Biochemist: The target is a NIPSNAP domain-containing protein from an unclassified Deinococcus.

Target sequence: MIVVRNIFQLHFGKAKEALPLLKEMAALSPEGSARILADVTGSFYTMVLEITVADMADLETQYRAEVGNPAWSPLYARFTPLVLAGSREIFRIVD

Starting minibinder: GYKDLEEDPSEEKIEGLSVSEAKQAVIEITLKAMEDDSLELYELAFKALKVKLKKHPNDKILQEMLQNSRQHLTAARKAAAQ

Structure prediction before any mutation:
């Protein structure tokens, strides 16, 4: 199992606008595969779209399906201006 | 939960929570504060952490949560002053 964390540093004060958009984008993922995390410690206004998939091939398949979904691009276009910076971290679940 | 603390933000209510309960309430209040842009909720989260840290000064998670909460509160106060 692979966990992908798409980490977004939001512009200050933009969480009210960004969170509904992030929830809509997460809903385009398969049911139960996506979570939204928010900072408890560390840098404030940090949001994480966390996606769990079986392996790296499934990650590629899911990414292609998401960007091919016509609902994706309008949401992403509204979301990205609210983001100061982003990064991605990929982890293997250790059984 | 956090709704009880949101309704009664007194120091007495906060002191009655366990450390784990207070941490969980702060997590939930901080998310709500971000969703609503609520200075009052940021102030409540910070207050709760300060009260708990007095009795648990060496709790590392409380210390880290306080640092995060201070960032939120400082920025929210600057925005409210503009």
């Amino acid at each position: 199992m692979i966990v992908v964390r798409n980490i977004f540093q939001l512009h200050f004060g933009k969480a009210k606008e960004a969170l509904p958009l992030l929830k809509e984008m997460a809903a385009l993922s398969p049911e139960g595969s996506a979570r939204i995390l928010a900072d408890v410690t560390g840098s404030f206004y940090t949001m994480v779209l966390e996606i769990t998939v079986a392996d790296m091939a499934d990650l590629e398949t899911q990414y292609r399906a998401e960007v091919g979904n016509p609902a994706w691009s309008p949401l992403y276009a509204r979301f990205t201006p609210l983001v100061l910076a982003g990064s991605r971290e990929i982890f293997r679940i250790v059984d | 939960g956090y709704k009880d603390l949101e309704e009664d933000p007194s120091e007495e209510k906060i002191e009655g929570l366990s450390v784990s309960e207070a941490k969980q309430a702060v997590i939930e209040i901080t998310l709500k504060a971000m969703e609503d842009d609520s200075l009052e909720l940021y102030e409540l989260a910070f207050k709760a952490l300060k009260v708990k840290l007095k009795k648990h000064p060496n709790d590392k998670i409380l210390q880290e949560m306080l640092q995060n909460s201070r960032q939120h509160l400082t920025a929210a106060r600057k925005a409210a002053a503009q």

Structural biologist: All structures and binding outcomes here are computed, and none is measured.

Biochemist: The first round makes N68->I and A79->E. Binder N68 hydrogen-bonds to target D39 and the G42 backbone and rests on V40 and T41; binder A79 touches target F12. What is the net effect?

Structural biologist: A large predicted loss, with no reliable pose. Isoleucine cannot make those hydrogen bonds, and glutamate puts charge near a hydrophobic ring, so either could be responsible. The starting design remains the parent sequence, which changes only when I say so.

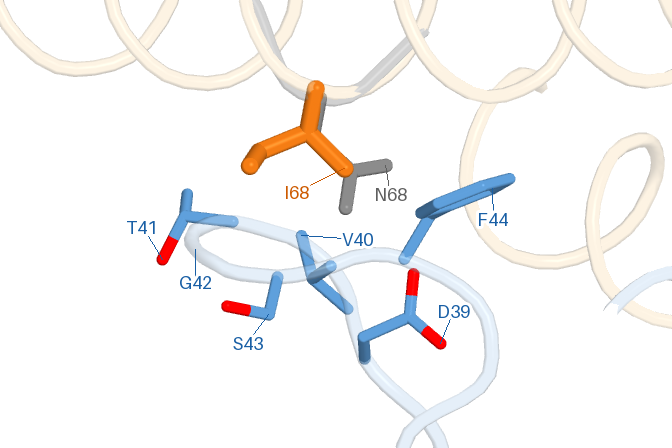
N68->I overlaid on the parent's pose near target D39 to F44, with the old side chain gray, the new one orange and target residues blue. Throughout, dashed lines are the polar contacts of just the one model drawn; some don't hold up in repeat predictions, and the text doesn't count them.

Biochemist: Next come Q71->H and A79->S, again at the F12 contact. Binder Q71 hydrogen-bonds to the target backbone at G42 and F44 and lies against F44. Does this variant bind more tightly?

Structural biologist: No, predicted binding is weaker, and the pose is uncertain. Histidine may not reach the same backbone groups, though serine could share the blame.

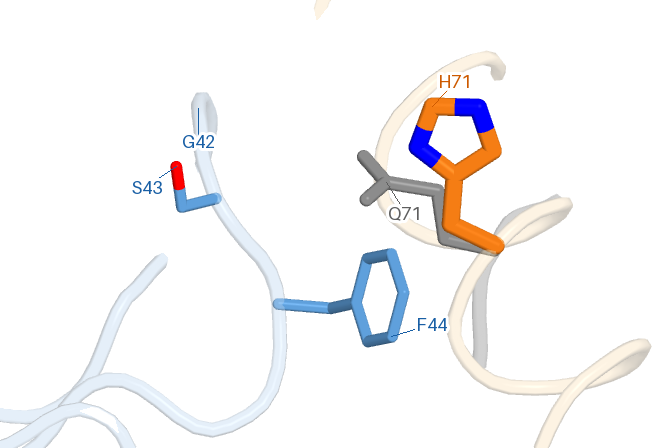
Q71->H beside target G42, S43 and F44.

Biochemist: Binder E35 forms a salt bridge with target K23, while binder H72 hydrogen-bonds to target D39 and touches F44 and Y45. Do E35->M and H72->Y improve binding?

Structural biologist: Yes, greatly, in the prediction, and this becomes the parent sequence. M35 lies against target A15, K16 and L19. Y72 keeps the histidine's contacts, also packs against D39 and bonds to the Y45 backbone. Around target F12, binder Y42 and A76 move into contact as A79 loses it. Added nonpolar packing and the extra hydrogen bond may both help, but this round cannot separate them.

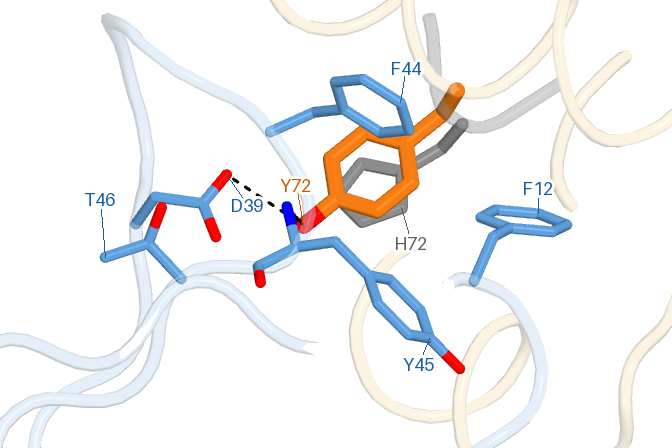
H72->Y among target D39, F44 and Y45.

Biochemist: In this parent, binder D37 forms a salt bridge with target K16, and N68 still bonds to target D39 and G42. What do D37->S and N68->W do overall?

Structural biologist: Predicted binding falls sharply. S37 has no lasting contact. W68 keeps a bond to target D39 but loses the one to G42, and packing elsewhere loosens. The bulky ring may displace the binder, though it isn't tested alone.

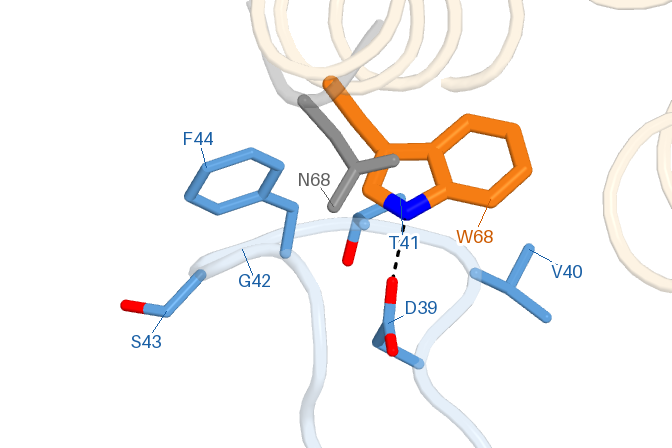
N68->W against target D39, V40, T41 and G42.

Biochemist: With D37->N alone, replacing that partner of target K16, is binding tighter?

Structural biologist: No, it is predicted to be essentially unchanged, so the parent keeps D37. N37 touches target G13 and hydrogen-bonds to its backbone, which may compensate for the salt bridge.

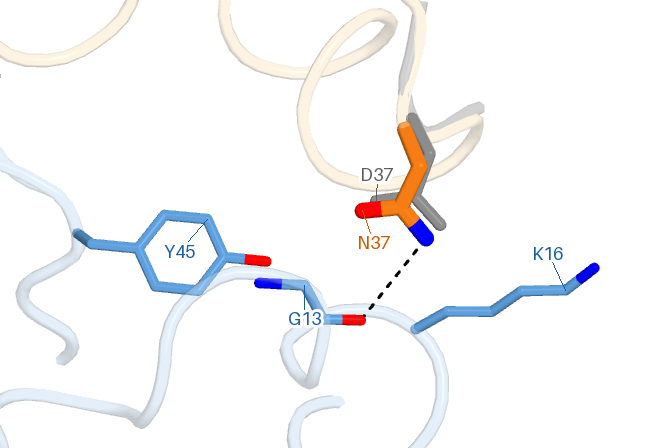
D37->N near target G13 and K16.

Biochemist: Binder M34 now sits against target A15 and Y45. Does M34->Y help?

Structural biologist: No, it makes predicted binding much worse. Y34 keeps both contacts and adds target M47, but binder Y42 and A76 come off target F12. The rigid ring probably props the surfaces apart where flexible methionine fits.

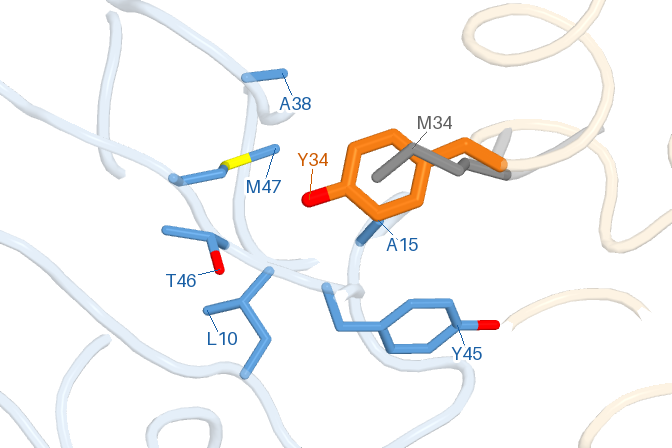
M34->Y beside target A15, Y45 and M47.

Biochemist: What is the net effect of D37->A, at the target K16 salt bridge, with A76->V, where the binder meets target F12?

Structural biologist: A large computed loss. A37 makes no persistent contact; V76 still touches target F12, but binder Y42 no longer does. Branched valine may crowd the ring, and alanine cannot offer asparagine's substitute bond. Either could matter.

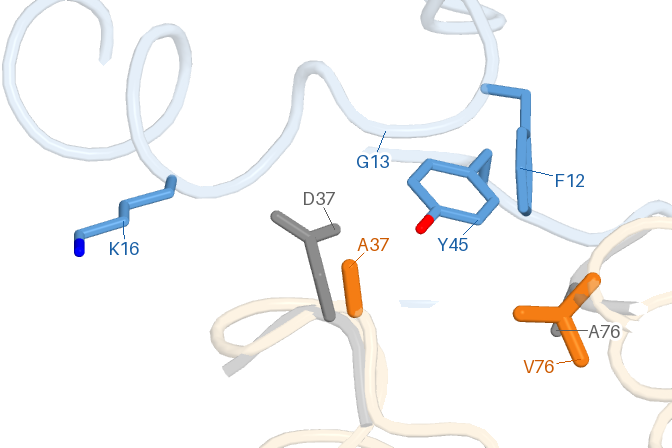
A76->V and D37->A with target F12, G13 and K16.

Biochemist: Now M35->E and Y72->E. Binder M35 covers target A15, K16 and L19, and Y72 engages target D39, F44 and Y45. Does the variant hold more tightly?

Structural biologist: No, predicted binding is far weaker, without a dependable pose. Both mutations swap packing surface for charge, and target D39 would likely repel E72.

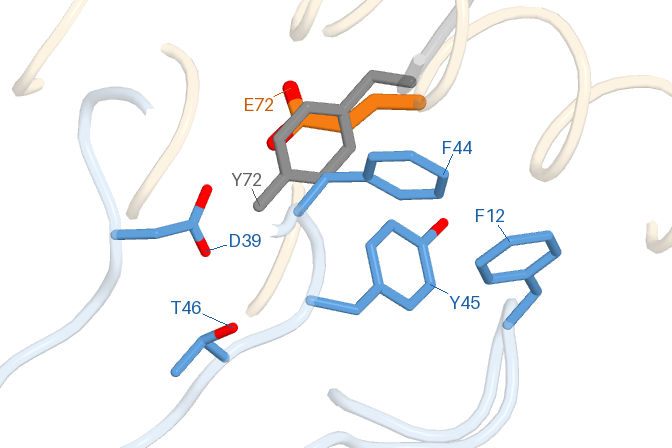
Y72->E near target D39, F44 and Y45.

Biochemist: Binder N68 bonds to target D39 and the G42 backbone. Is N68->Q an improvement?

Structural biologist: No, the prediction is much worse. Q68 keeps both bonds and adds others to the target backbone at V40 and T41, while binder Q71 loses its bond to target G42. The longer side chain may disturb its neighbor, but the contacts don't explain so large a drop.

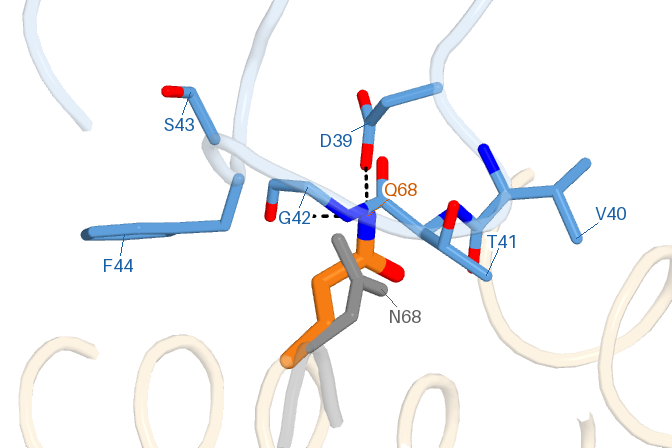
N68->Q along target D39, V40, T41 and G42.

Biochemist: Y72->R replaces the binder ring that meets target D39, F44 and Y45. What is the net result?

Structural biologist: A large predicted loss. R72 forms a salt bridge with target D39 and touches F44, but gives up Y45, and binder Y42 and A76 leave target F12. Pairing charges apparently cannot replace the tyrosine's fit.

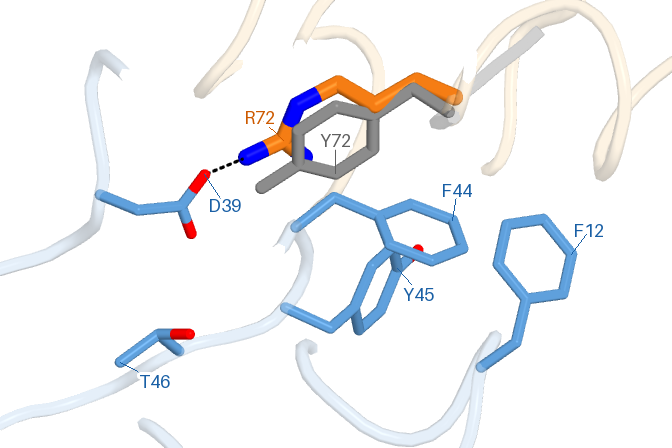
Y72->R with target D39, F44 and Y45.

Biochemist: And Y72->M, at the same site: does that bind more tightly?

Structural biologist: No, it is expected to bind far more weakly. M72 touches only target F44, with no bond to D39 or Y45. Hydrophobicity alone seems insufficient here.

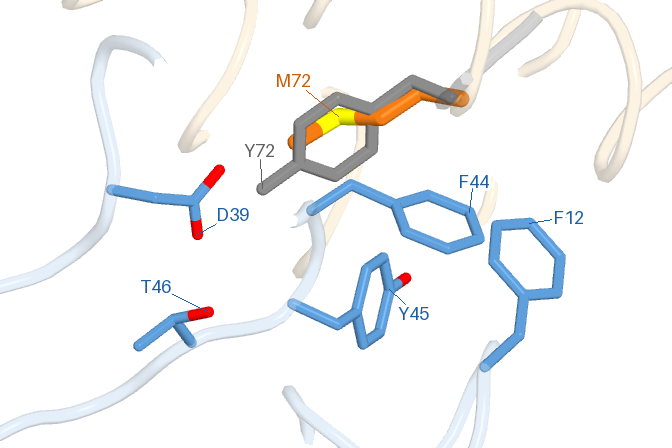
Y72->M with target D39, F44 and Y45.

Biochemist: The next round combines Y72->F, at that site again, with A75->L. Binder A75 lies against target F12 and F44. Does the pair improve binding?

Structural biologist: No, predicted binding is much worse, and no pose is trustworthy. Phenylalanine lacks tyrosine's hydrogen-bonding hydroxyl, and leucine adds bulk, so the cause is ambiguous.

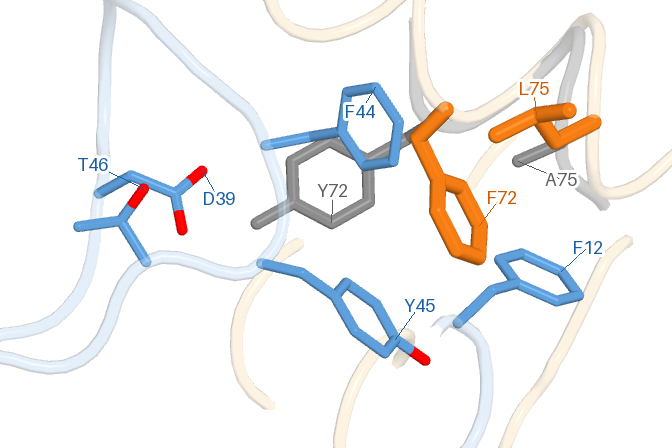
Y72->F and A75->L near target F12, D39, F44 and Y45.

Biochemist: What does A75->L do by itself, against those two target phenylalanines?

Structural biologist: It gives a large predicted loss. L75 touches both rings, but binder Y42 and A76 lose target F12, and binder M35 loses target A15. Leucine probably acts as a wedge. It could account for the previous round, leaving the effect of F72 unknown.

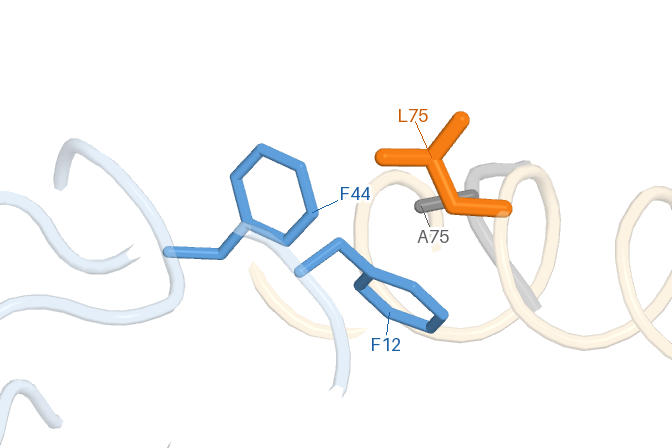
A75->L against target F12 and F44.

Biochemist: Binder M65 rests on target V40, and N68 bonds to target D39 and G42. Do M65->L and N68->M tighten binding?

Structural biologist: No, the model has it far weaker. L65 only grazes target V40 and T41, while M68 touches T41 and F44 without hydrogen bonds. The mutations aren't separated, but the result fits a need for asparagine's short, polar side chain.

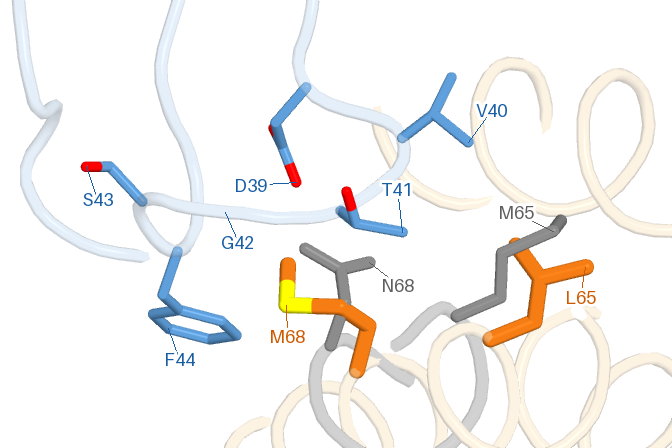
N68->M and M65->L near target V40, T41 and F44.

Biochemist: Does M35->D help, where the binder covers target A15, K16 and L19?

Structural biologist: No, predicted binding is much worse, with no convincing pose. Despite the nearby lysine, this patch seems to favor a long nonpolar side chain over an acid.

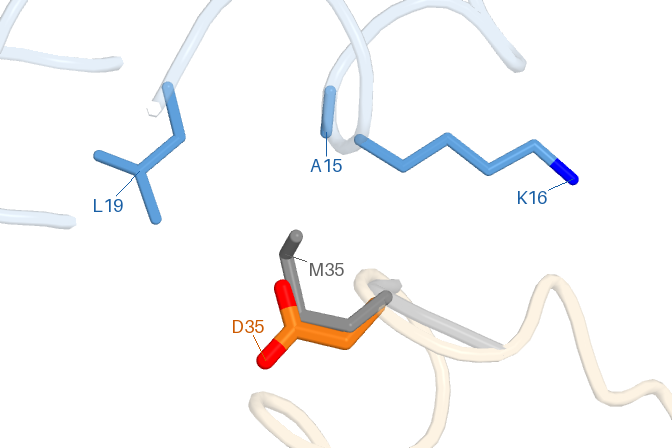
M35->D overlaid on the parent's pose beside target A15, K16 and L19.

Biochemist: Binder A76 touches target F12 from within a helix. What is the net effect of A76->P?

Structural biologist: A large predicted loss, and the pose is unresolved. Proline lacks a backbone NH and probably distorts the helix carrying much of the interface.

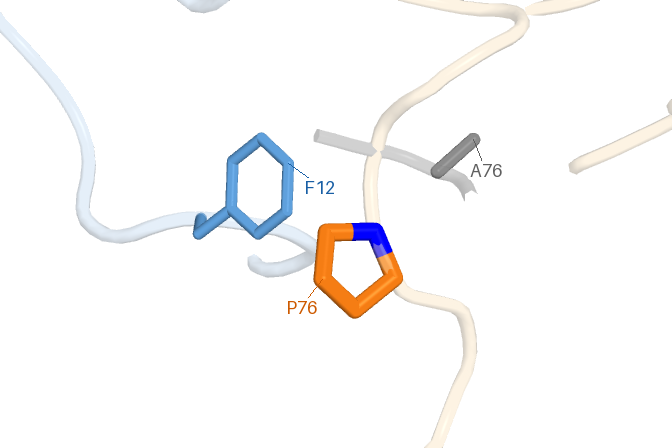
A76->P beside target F12.

Biochemist: Binder I27 contacts target V40, and Y72 meets target D39, F44 and Y45. Is binding tighter with I27->L and Y72->W?

Structural biologist: No, it is predicted to be far weaker, with no secure placement. Tryptophan may be too large, or leucine the wrong shape; neither is isolated.

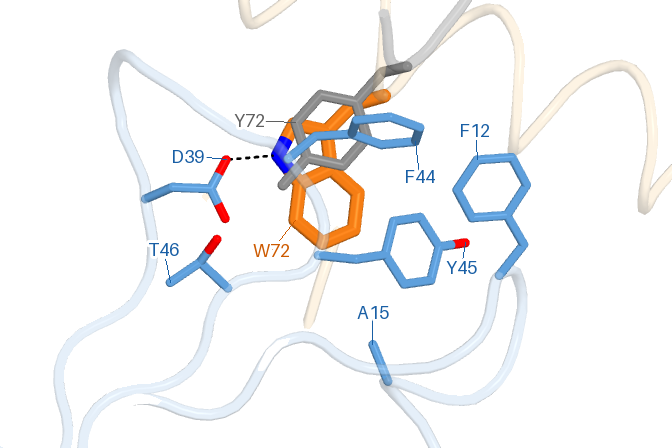
Y72->W among target F12, D39, F44 and Y45.

Biochemist: Binder A79 has no stable target contact in this parent. Does A79->Y improve binding?

Structural biologist: Yes, predicted binding improves, and this becomes the parent sequence. Y79 reaches target F12 and G13, and no other contact is lost. Its ring likely bridges a gap that alanine cannot.

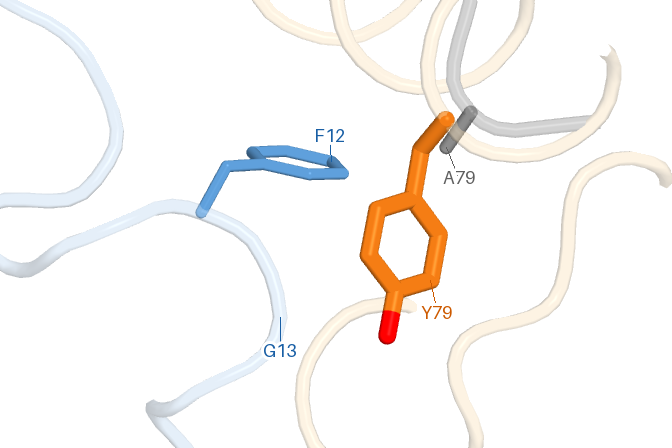
A79->Y against target F12 and G13.

Biochemist: Which design comes out best overall?

Structural biologist: The one carrying E35->M, H72->Y and A79->Y. It is predicted to bind far better than the start, with a confidently modelled interface.

Final sequence: GYKDLEEDPSEEKIEGLSVSEAKQAVIEITLKAMMDDSLELYELAFKALKVKLKKHPNDKILQEMLQNSRQYLTAARKYAAQ

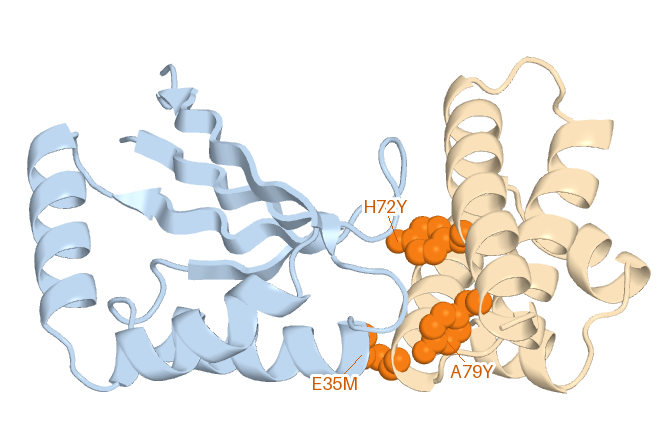
The final complex, with the target pale blue, the binder pale orange and side chains that differ from the start as orange spheres.

Biochemist: So what does this target want from a binder?

Structural biologist: The predictions favor a close fit to the target's D39 to Y45 loop. On the binder, that means a short amide at 68 and tyrosine at 72 for hydrogen bonds, supported by Q71 and by I27 and M65 against target V40. Around target F12, they favor small residues at binder 75 and 76, with tyrosines at 42 and 79. Near target A15, flexible methionines suit binder 34 and 35, while 37 accepts aspartate or asparagine.

They disfavor extra bulk at binder 34, 68 and 75, acids at 35, proline at 76, and swapping Y72 for a charged or simply hydrophobic side chain. A new contact appears to pay off when the neighboring ones survive, especially those with target F12.